The target is a bacteriophage protein from Pseudomonas.

Target sequence: MGMSAALSQDLLKYYFTAGAPITRPSAWYLSLHTADPGRSGGSEVAAGTDSAYARKAISFAVADAGSDGIFEAKNSADVNMNAGAVGASYIVTHVGVWTAATGGTFLGSIQLAVPLSTVAGTINSFATGDLYFEGI

Starting nanobody, numbered sequentially along the chain: QVQLVESGGGLVRPGGSLRLSCAASGSISGINVLGWYRQAPGKQRELVARIFRIQGPTYADSVKGRFTISRDNAKNAVYLQMNSLKPEDTAVYYCNARRYGPEDEDYWGQGTQVTVSS

Backbone model:
Amino acid sequence: MGMSAALSQDLLKYYFTAGAPITRPSAWYLSLHTADPGRSGGSEVAAGTDSAYARKAISFAVADAGSDGIFEAKNSADVNMNAGAVGASYIVTHVGVWTAATGGTFLGSIQLAVPLSTVAGTINSFATGDLYFEGI
Amino acid sequence: QVQLVESGGGLVRPGGSLRLSCAASGSISGINVLGWYRQAPGKQRELVARIFRIQGPTYADSVKGRFTISRDNAKNAVYLQMNSLKPEDTAVYYCNARRYGPEDEDYWGQGTQVTVSS
């Protein structure tokens, strides 16, 4: 798990230079990916693969449950993706986070322990507290 | 309150294997993050591995490919399979659990000693 290239650059500019800060995101969206998104958010489910697919709003809270200085952002509400369209057939291996429902800035990705098979009618759901970004 | 008890530590030669176990005093199905940490004498405690409810585990670079974390919710246990052990792996190994709630909670075991020497 790691930061995207864009986020990495923005954090360094923000904390270590006098340059203008980037605009703070006002919203966050969860995406589904059929392979490792890399540092730029590739392999997102396409409309040609699933015409019902859309990113879904996600919210985070920062958790600090330990003395080791490791902090986490974890989802603070359930996220339910759209049901797979008729003809959908794909496997989700990763999820990603963006600053917009379309386009936007890729912030990072999470590899799933067990890939999720998606066919028509499948709703991929992520309960509160299931998704973490670690600040290692 | 969750109580964690580690076991499976011991003395092993370089190249050997050990399997650490961490028994929890309650269901771990509600525990969001489980992990293994280690502390060598004179050093700070460091992360070894973490396992989550649905996302893939994470490992320290120094142990990738040699160590595997797993959980068994039915047995309320967390495991660390340690292969290809090196003298640098000598440390007290601690089990850790983090629970999401109104306030996030962090639980630690008392540790188990692992010694790797020829």

All structures and binding outcomes are predicted from models of the complex, not measured.

## Step 1: position 50

Binder Arg50, in CDR2, is mutated to Val. The arginine forms salt bridges with target Asp68, Glu72 and Glu134 and rests against Ile70. With this mutation, the binder appears to bind less tightly in the model. No reliable placement emerges, but valine probably leaves this acidic cluster without an important countercharge.

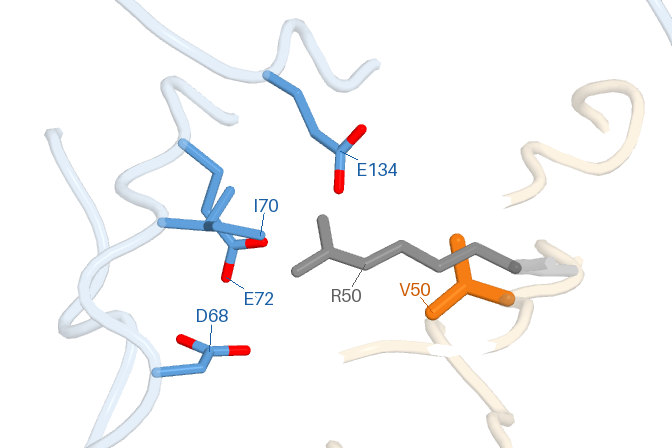
Arg50 to Val near target Asp68, Ile70, Glu72 and Glu134, with the old side chain gray, the new one orange and target residues blue. Each close-up shows one of several predicted models, with close polar atoms joined by dashes; the discussion ignores those that don't recur across predictions.

## Step 2: position 52

Binder Phe52, a CDR2 residue lying against target Tyr132 and Glu134, becomes Arg. The variant is predicted to bind less tightly than the starting design. Its placement is uncertain, so the contacts offer no explanation.

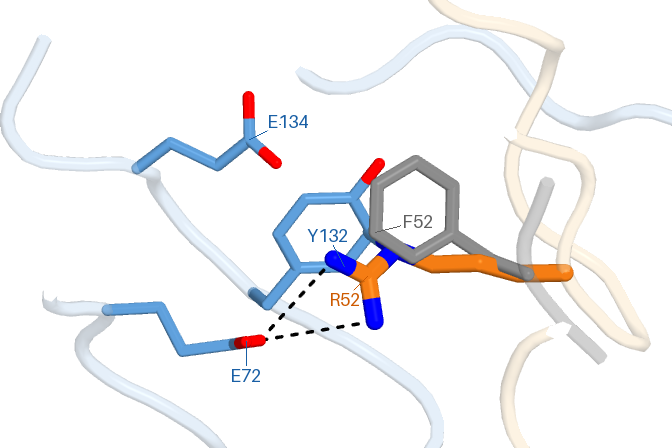
Phe52 to Arg near target Glu72, Tyr132 and Glu134.

## Step 3: position 52

When binder Phe52 to Leu is applied, replacing the ring beside target Tyr132 and Glu134, predicted binding weakens. The complex is again unreliable. Hydrophobicity alone may not substitute for a flat aromatic face.

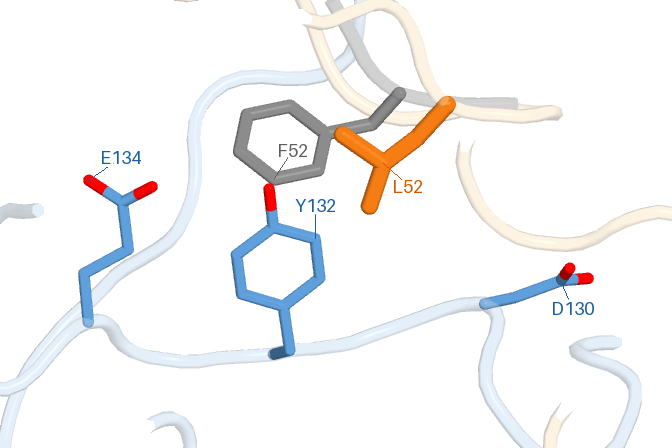
Phe52 to Leu near target Asp130, Tyr132 and Glu134.

## Step 4: position 56

Binder Gly56, in CDR2, makes a backbone hydrogen bond with target Gln111. With Gly56 to Ser in place, predicted binding is stronger. Serine keeps that bond, nestles against Gln111 and hydrogen-bonds to the backbone of target Leu112, probably securing the loop along this strand. This variant becomes the current lead.

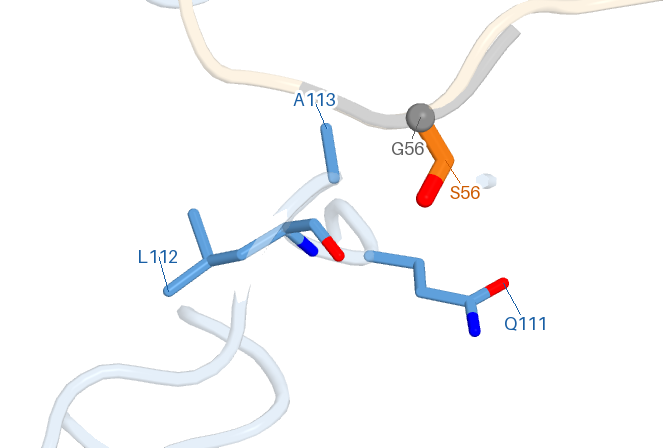
Gly56 to Ser near target Gln111, Leu112 and Ala113.

## Step 5: positions 54, 55, 58 and 104

The binder receives Ile54 to Tyr, Gln55 to Gly, Thr58 to Ala and Asp104 to Tyr. Ile54 contacts target Ala113, Phe126 and Asp130; Gln55 contacts Ile110 and Tyr132; Thr58 hydrogen-bonds to Glu134; and Asp104 only grazes the target. Modelled binding appears far weaker than the current lead's. No dependable complex results, and no single mutation can be blamed.

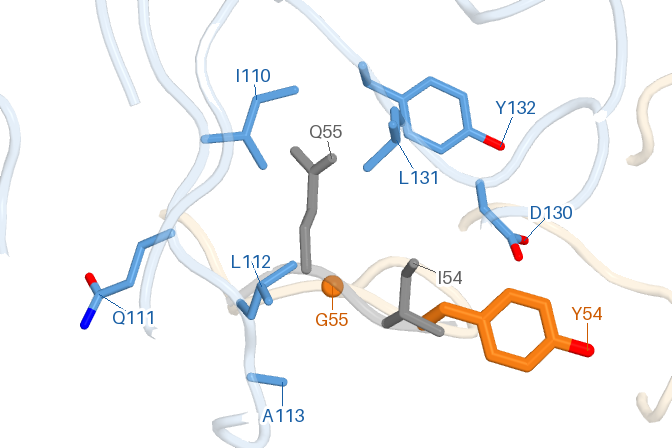
Ile54 to Tyr and Gln55 to Gly, overlaid on the earlier pose, near target Ile110, Ala113, Asp130 and Tyr132.

## Step 6: position 52

Binder Phe52 to Arg is repeated in the current lead, where the ring contacts target Tyr132. The variant is predicted to bind less tightly. Arg52 retains that contact and forms salt bridges with target Glu72 and Glu134, while binder Arg98, in CDR3, loses its bridge to Glu72. The added charge may not repay the loss of the ring.

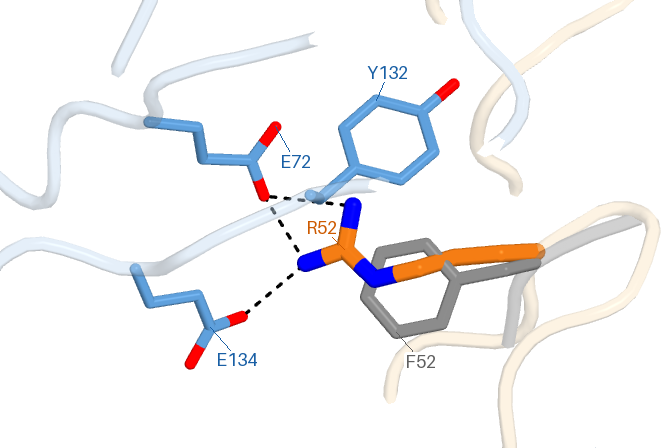
Phe52 to Arg beside target Glu72, Tyr132 and Glu134.

## Step 7: position 52

When binder Phe52 to Leu is likewise repeated beside target Tyr132, binding is expected to weaken. Leucine still touches Tyr132, but despite gains elsewhere, binder Arg50 and Arg98 lose salt bridges to target Glu72 and Asp68, respectively. The ring may help organize its neighbours.

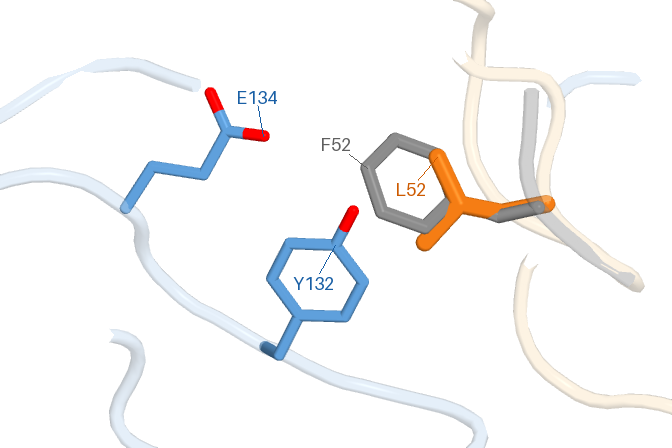
Phe52 to Leu beside target Tyr132 and Glu134.

## Step 8: positions 50, 98, 100 and 104

The binder mutations are Arg50 to Ser, Arg98 to Leu, Tyr100 to Gly and Asp104 to Gly. Both arginines pair with target acids, Tyr100 contacts target Ala63, Glu72, Lys74 and Tyr132, and Asp104 is peripheral. Predicted binding is far weaker than for the current lead. The model finds no convincing arrangement, plausibly because charge pairing and aromatic packing disappear together.

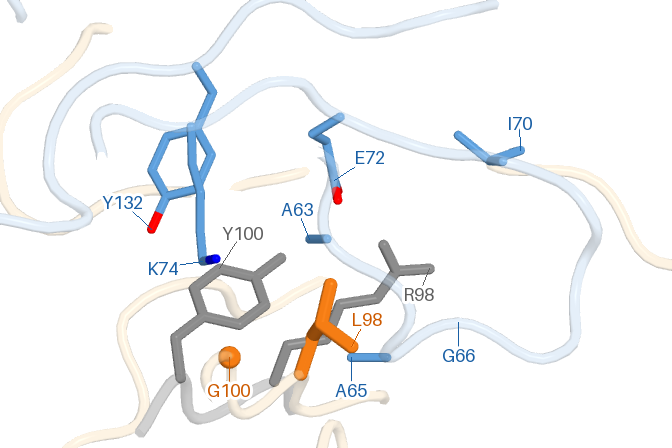
Arg98 to Leu and Tyr100 to Gly, overlaid on the earlier pose, near target Ala65, Glu72, Lys74 and Tyr132.

## Step 9: position 52

Binder Phe52, lying against target Tyr132, becomes Tyr. The binder now appears to bind more tightly in the model. Tyrosine preserves the ring contact and hydrogen-bonds to target Glu72 and Glu134, apparently outweighing the loss of binder Arg98's bridge to Glu72. The mutation joins Ser56 in the current lead.

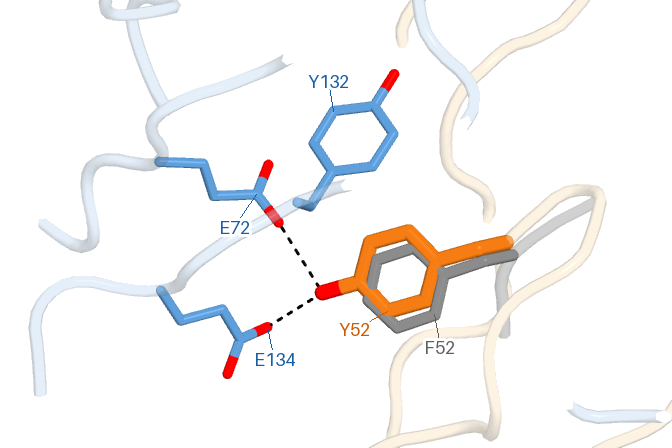
Phe52 to Tyr near target Glu72, Tyr132 and Glu134.

## Step 10: position 54

Binder Ile54, which touches target Phe126 and Asp130 and bonds backbone to backbone with Ala113, becomes Arg. The variant is predicted to bind about as tightly as the current lead and is not adopted. Arginine keeps the backbone bond, forms a salt bridge with Asp130 and reaches target Ser125's backbone. These gains seem to balance the loss of Phe126 packing and of hydrogen bonds from binder Tyr52 and Ser56.

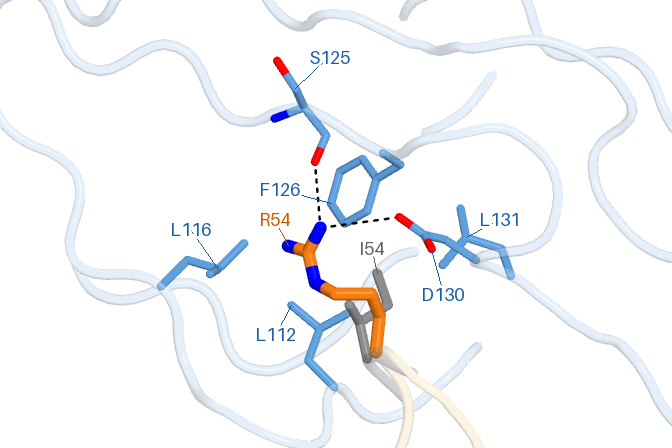
Ile54 to Arg near target Ser125, Phe126 and Asp130.

## Step 11: positions 33, 50, 53 and 58

The binder receives Val33 to Ser, Arg50 to His, Arg53 to Leu and Thr58 to Ser. Val33, in CDR1, touches target Tyr132; Arg50 pairs with Asp68 and Glu134; Arg53 pairs with Asp130; and Thr58 contacts Glu134. Binding is expected to weaken sharply. His50 and Ser58 hydrogen-bond to Glu134, but Ser33 leaves Tyr132 and Leu53 disengages. Losing both arginines' salt bridges probably contributes.

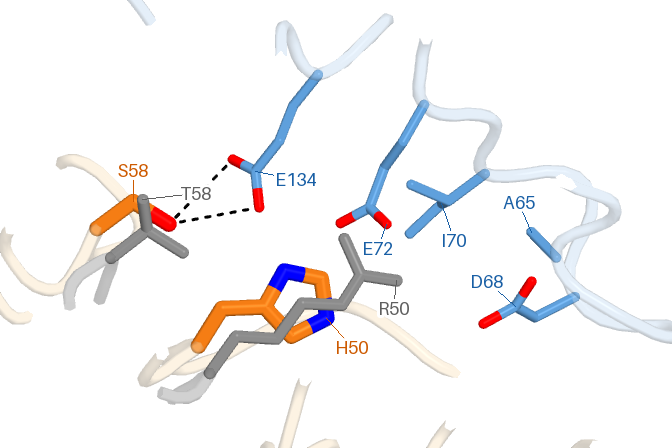
Arg50 to His and Thr58 to Ser near target Asp68, Ile70, Glu72 and Glu134.

## Step 12: position 52

Binder Tyr52, which contacts target Glu72, Tyr132 and Glu134, becomes Ser. Predicted binding is weaker than for the current lead. Serine still touches Tyr132 but bonds to neither glutamate, and binder Thr58 releases Glu134. The hydroxyl seems to need the ring's reach.

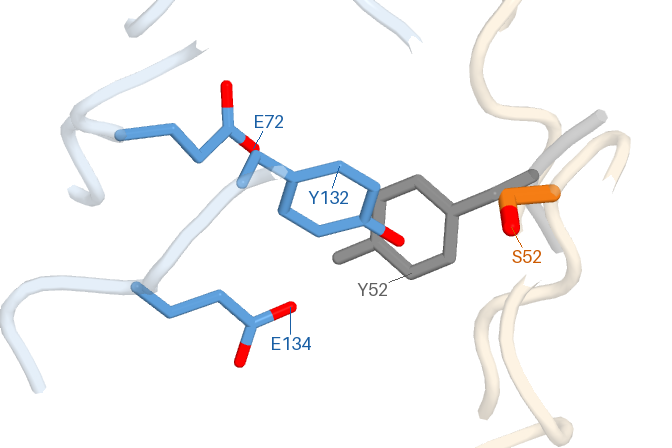
Tyr52 to Ser near target Glu72, Tyr132 and Glu134.

## Step 13: position 54

Binder Ile54, set against target Ala113, Phe126 and Asp130, becomes His. The binder appears to bind far less tightly in the model. Without a trustworthy placement the cause is unclear, though a rigid polar ring may fit less well than isoleucine or flexible arginine.

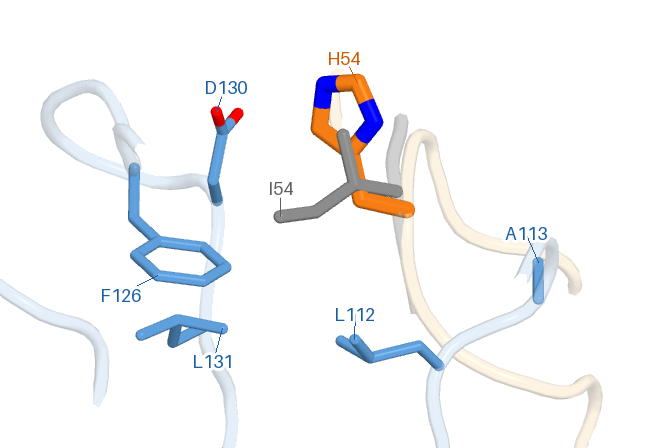
Ile54 to His near target Ala113, Phe126 and Asp130.

## Step 14: positions 30, 56, 105 and 106

The binder mutations are Gly30 to Ser, Ser56 to Val, Glu105 to Tyr and Asp106 to Asn. Ser56 engages target Gln111 and Leu112, Asp106 brushes Gly66 and Ser67, and the others make no lasting contact. The variant is predicted to bind more tightly and becomes the current lead.

Among the new residues, only Val56 consistently touches the target, keeping the backbone bond and packing with Gln111. Binder Tyr52 gains packing against target Glu72, while binder Arg98 loses its bridge to Asp68. Removing negative charge near an acidic surface may help, but no mutation's contribution is isolated.

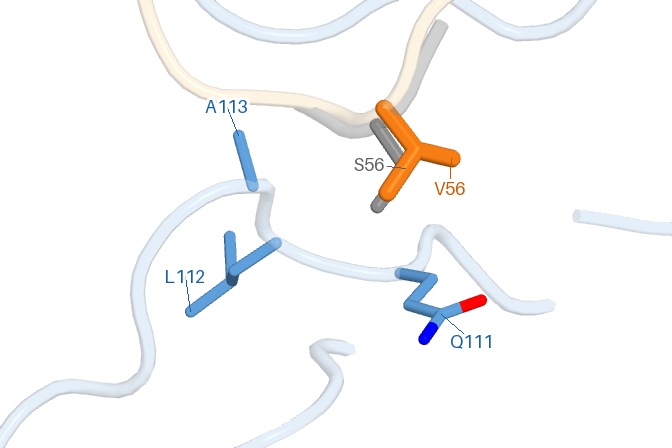
Ser56 to Val near target Gln111, Leu112 and Ala113.

## Step 15: positions 53, 54, 98 and 100

The binder receives Arg53 to Asn, Ile54 to His, Arg98 to Asn and Tyr100 to Ile. The old residues' target partners include, respectively, Thr128 and Asp130; Phe126 and Leu131; Ala65; and Ala63, Lys74 and Tyr132. Binding is expected to weaken greatly. Asn53 and His54 hydrogen-bond to Asp130, but its salt bridge vanishes, as do these positions' contacts with Phe126, Leu131 and Tyr132. His54, already unfavourable alone, probably contributes.

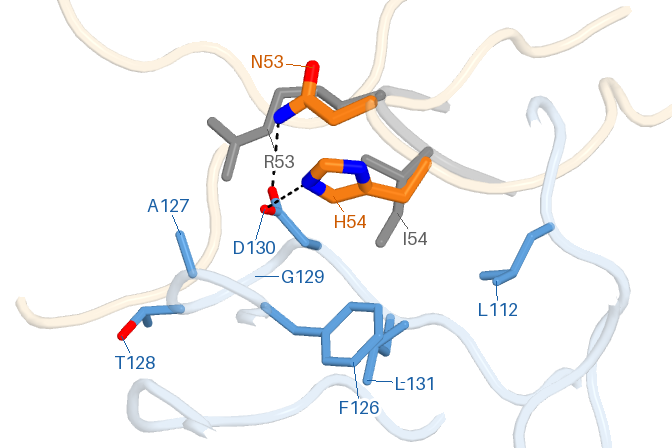
Ile54 to His and Arg53 to Asn near target Phe126, Thr128, Asp130 and Leu131.

## Step 16: positions 53, 54, 56 and 98

The binder mutations are Arg53 to Lys, Ile54 to Leu, Val56 to Ser and Arg98 to Gly. The old residues' target partners include, respectively, Thr128 and Asp130; Phe126 and Leu131; Gln111; and Ala65. Predicted binding is far weaker than for the current lead. Lys53 keeps the Asp130 bridge but releases Thr128, Leu54 leaves Phe126 and Leu131, Ser56 retains only its backbone bond, and Gly98 scarcely reaches Ala65. These losses probably accumulate.

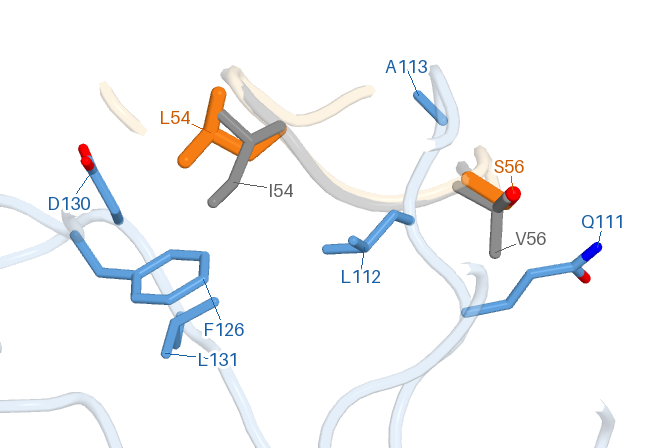
Ile54 to Leu and Val56 to Ser near target Gln111, Phe126, Asp130 and Leu131.

## Step 17: position 52

Binder Tyr52, which hydrogen-bonds to target Glu72 and rests against Tyr132, becomes Glu. Modelled binding appears far less tight. No credible complex emerges; the new carboxylate probably repels Glu72 while also forfeiting aromatic packing.

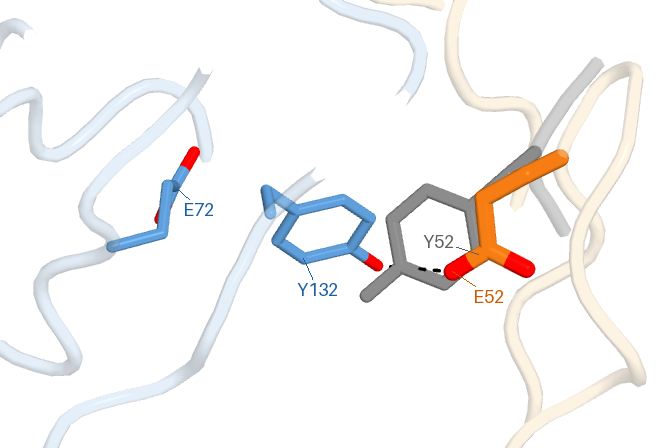
Tyr52 to Glu near target Glu72 and Tyr132.

## Step 18: positions 32, 54, 55 and 56

The binder receives Asn32 to Gly, Ile54 to Val, Gln55 to Leu and Val56 to Ala. Asn32 and Gln55 hydrogen-bond to the backbones of target Gly129 and Tyr132, Ile54 touches Phe126 and Leu131, and Val56 touches Gln111. The variant is predicted to bind far less tightly than the current lead. Both hydrogen bonds disappear, Val54 leaves Phe126 and Leu131, and binder Tyr52 releases target Glu72. Packing by Leu55 and Ala56 apparently cannot compensate.

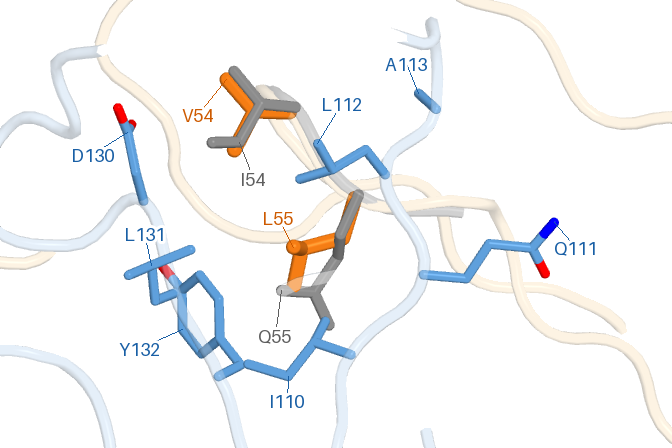
Gln55 to Leu and Ile54 to Val near target Ile110, Asp130, Leu131 and Tyr132.

## Resulting design

The best design, from step 14, differs from the start by Gly30 to Ser, Phe52 to Tyr, Gly56 to Val, Glu105 to Tyr and Asp106 to Asn. Its predicted binding is far stronger, with moderate confidence in the interface.

Final sequence: QVQLVESGGGLVRPGGSLRLSCAASGSISSINVLGWYRQAPGKQRELVARIYRIQVPTYADSVKGRFTISRDNAKNAVYLQMNSLKPEDTAVYYCNARRYGPEDYNYWGQGTQVTVSS

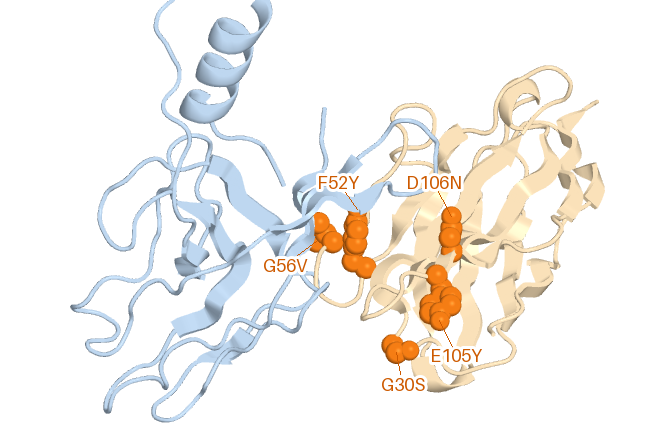
The final complex, with the target pale blue, the binder pale orange and side chains differing from the start as orange spheres.

The predictions favor a binder anchored by CDR2. They favor Arg50 against target Asp68 and Glu134, and Tyr52 offering a ring to target Tyr132 and a hydroxyl to Glu72. Binder position 54 suits isoleucine against target Phe126 and Leu131, or arginine paired with Asp130. Position 56 suits serine or valine beside target Gln111, with its backbone bond intact. Combined mutations give less direct support for keeping binder Asn32, Val33, Arg53, Gln55, Arg98 and Tyr100. The predictions argue against removing Arg50's charge, placing histidine at 54, or losing the aromatic ring at 52, especially to an acid.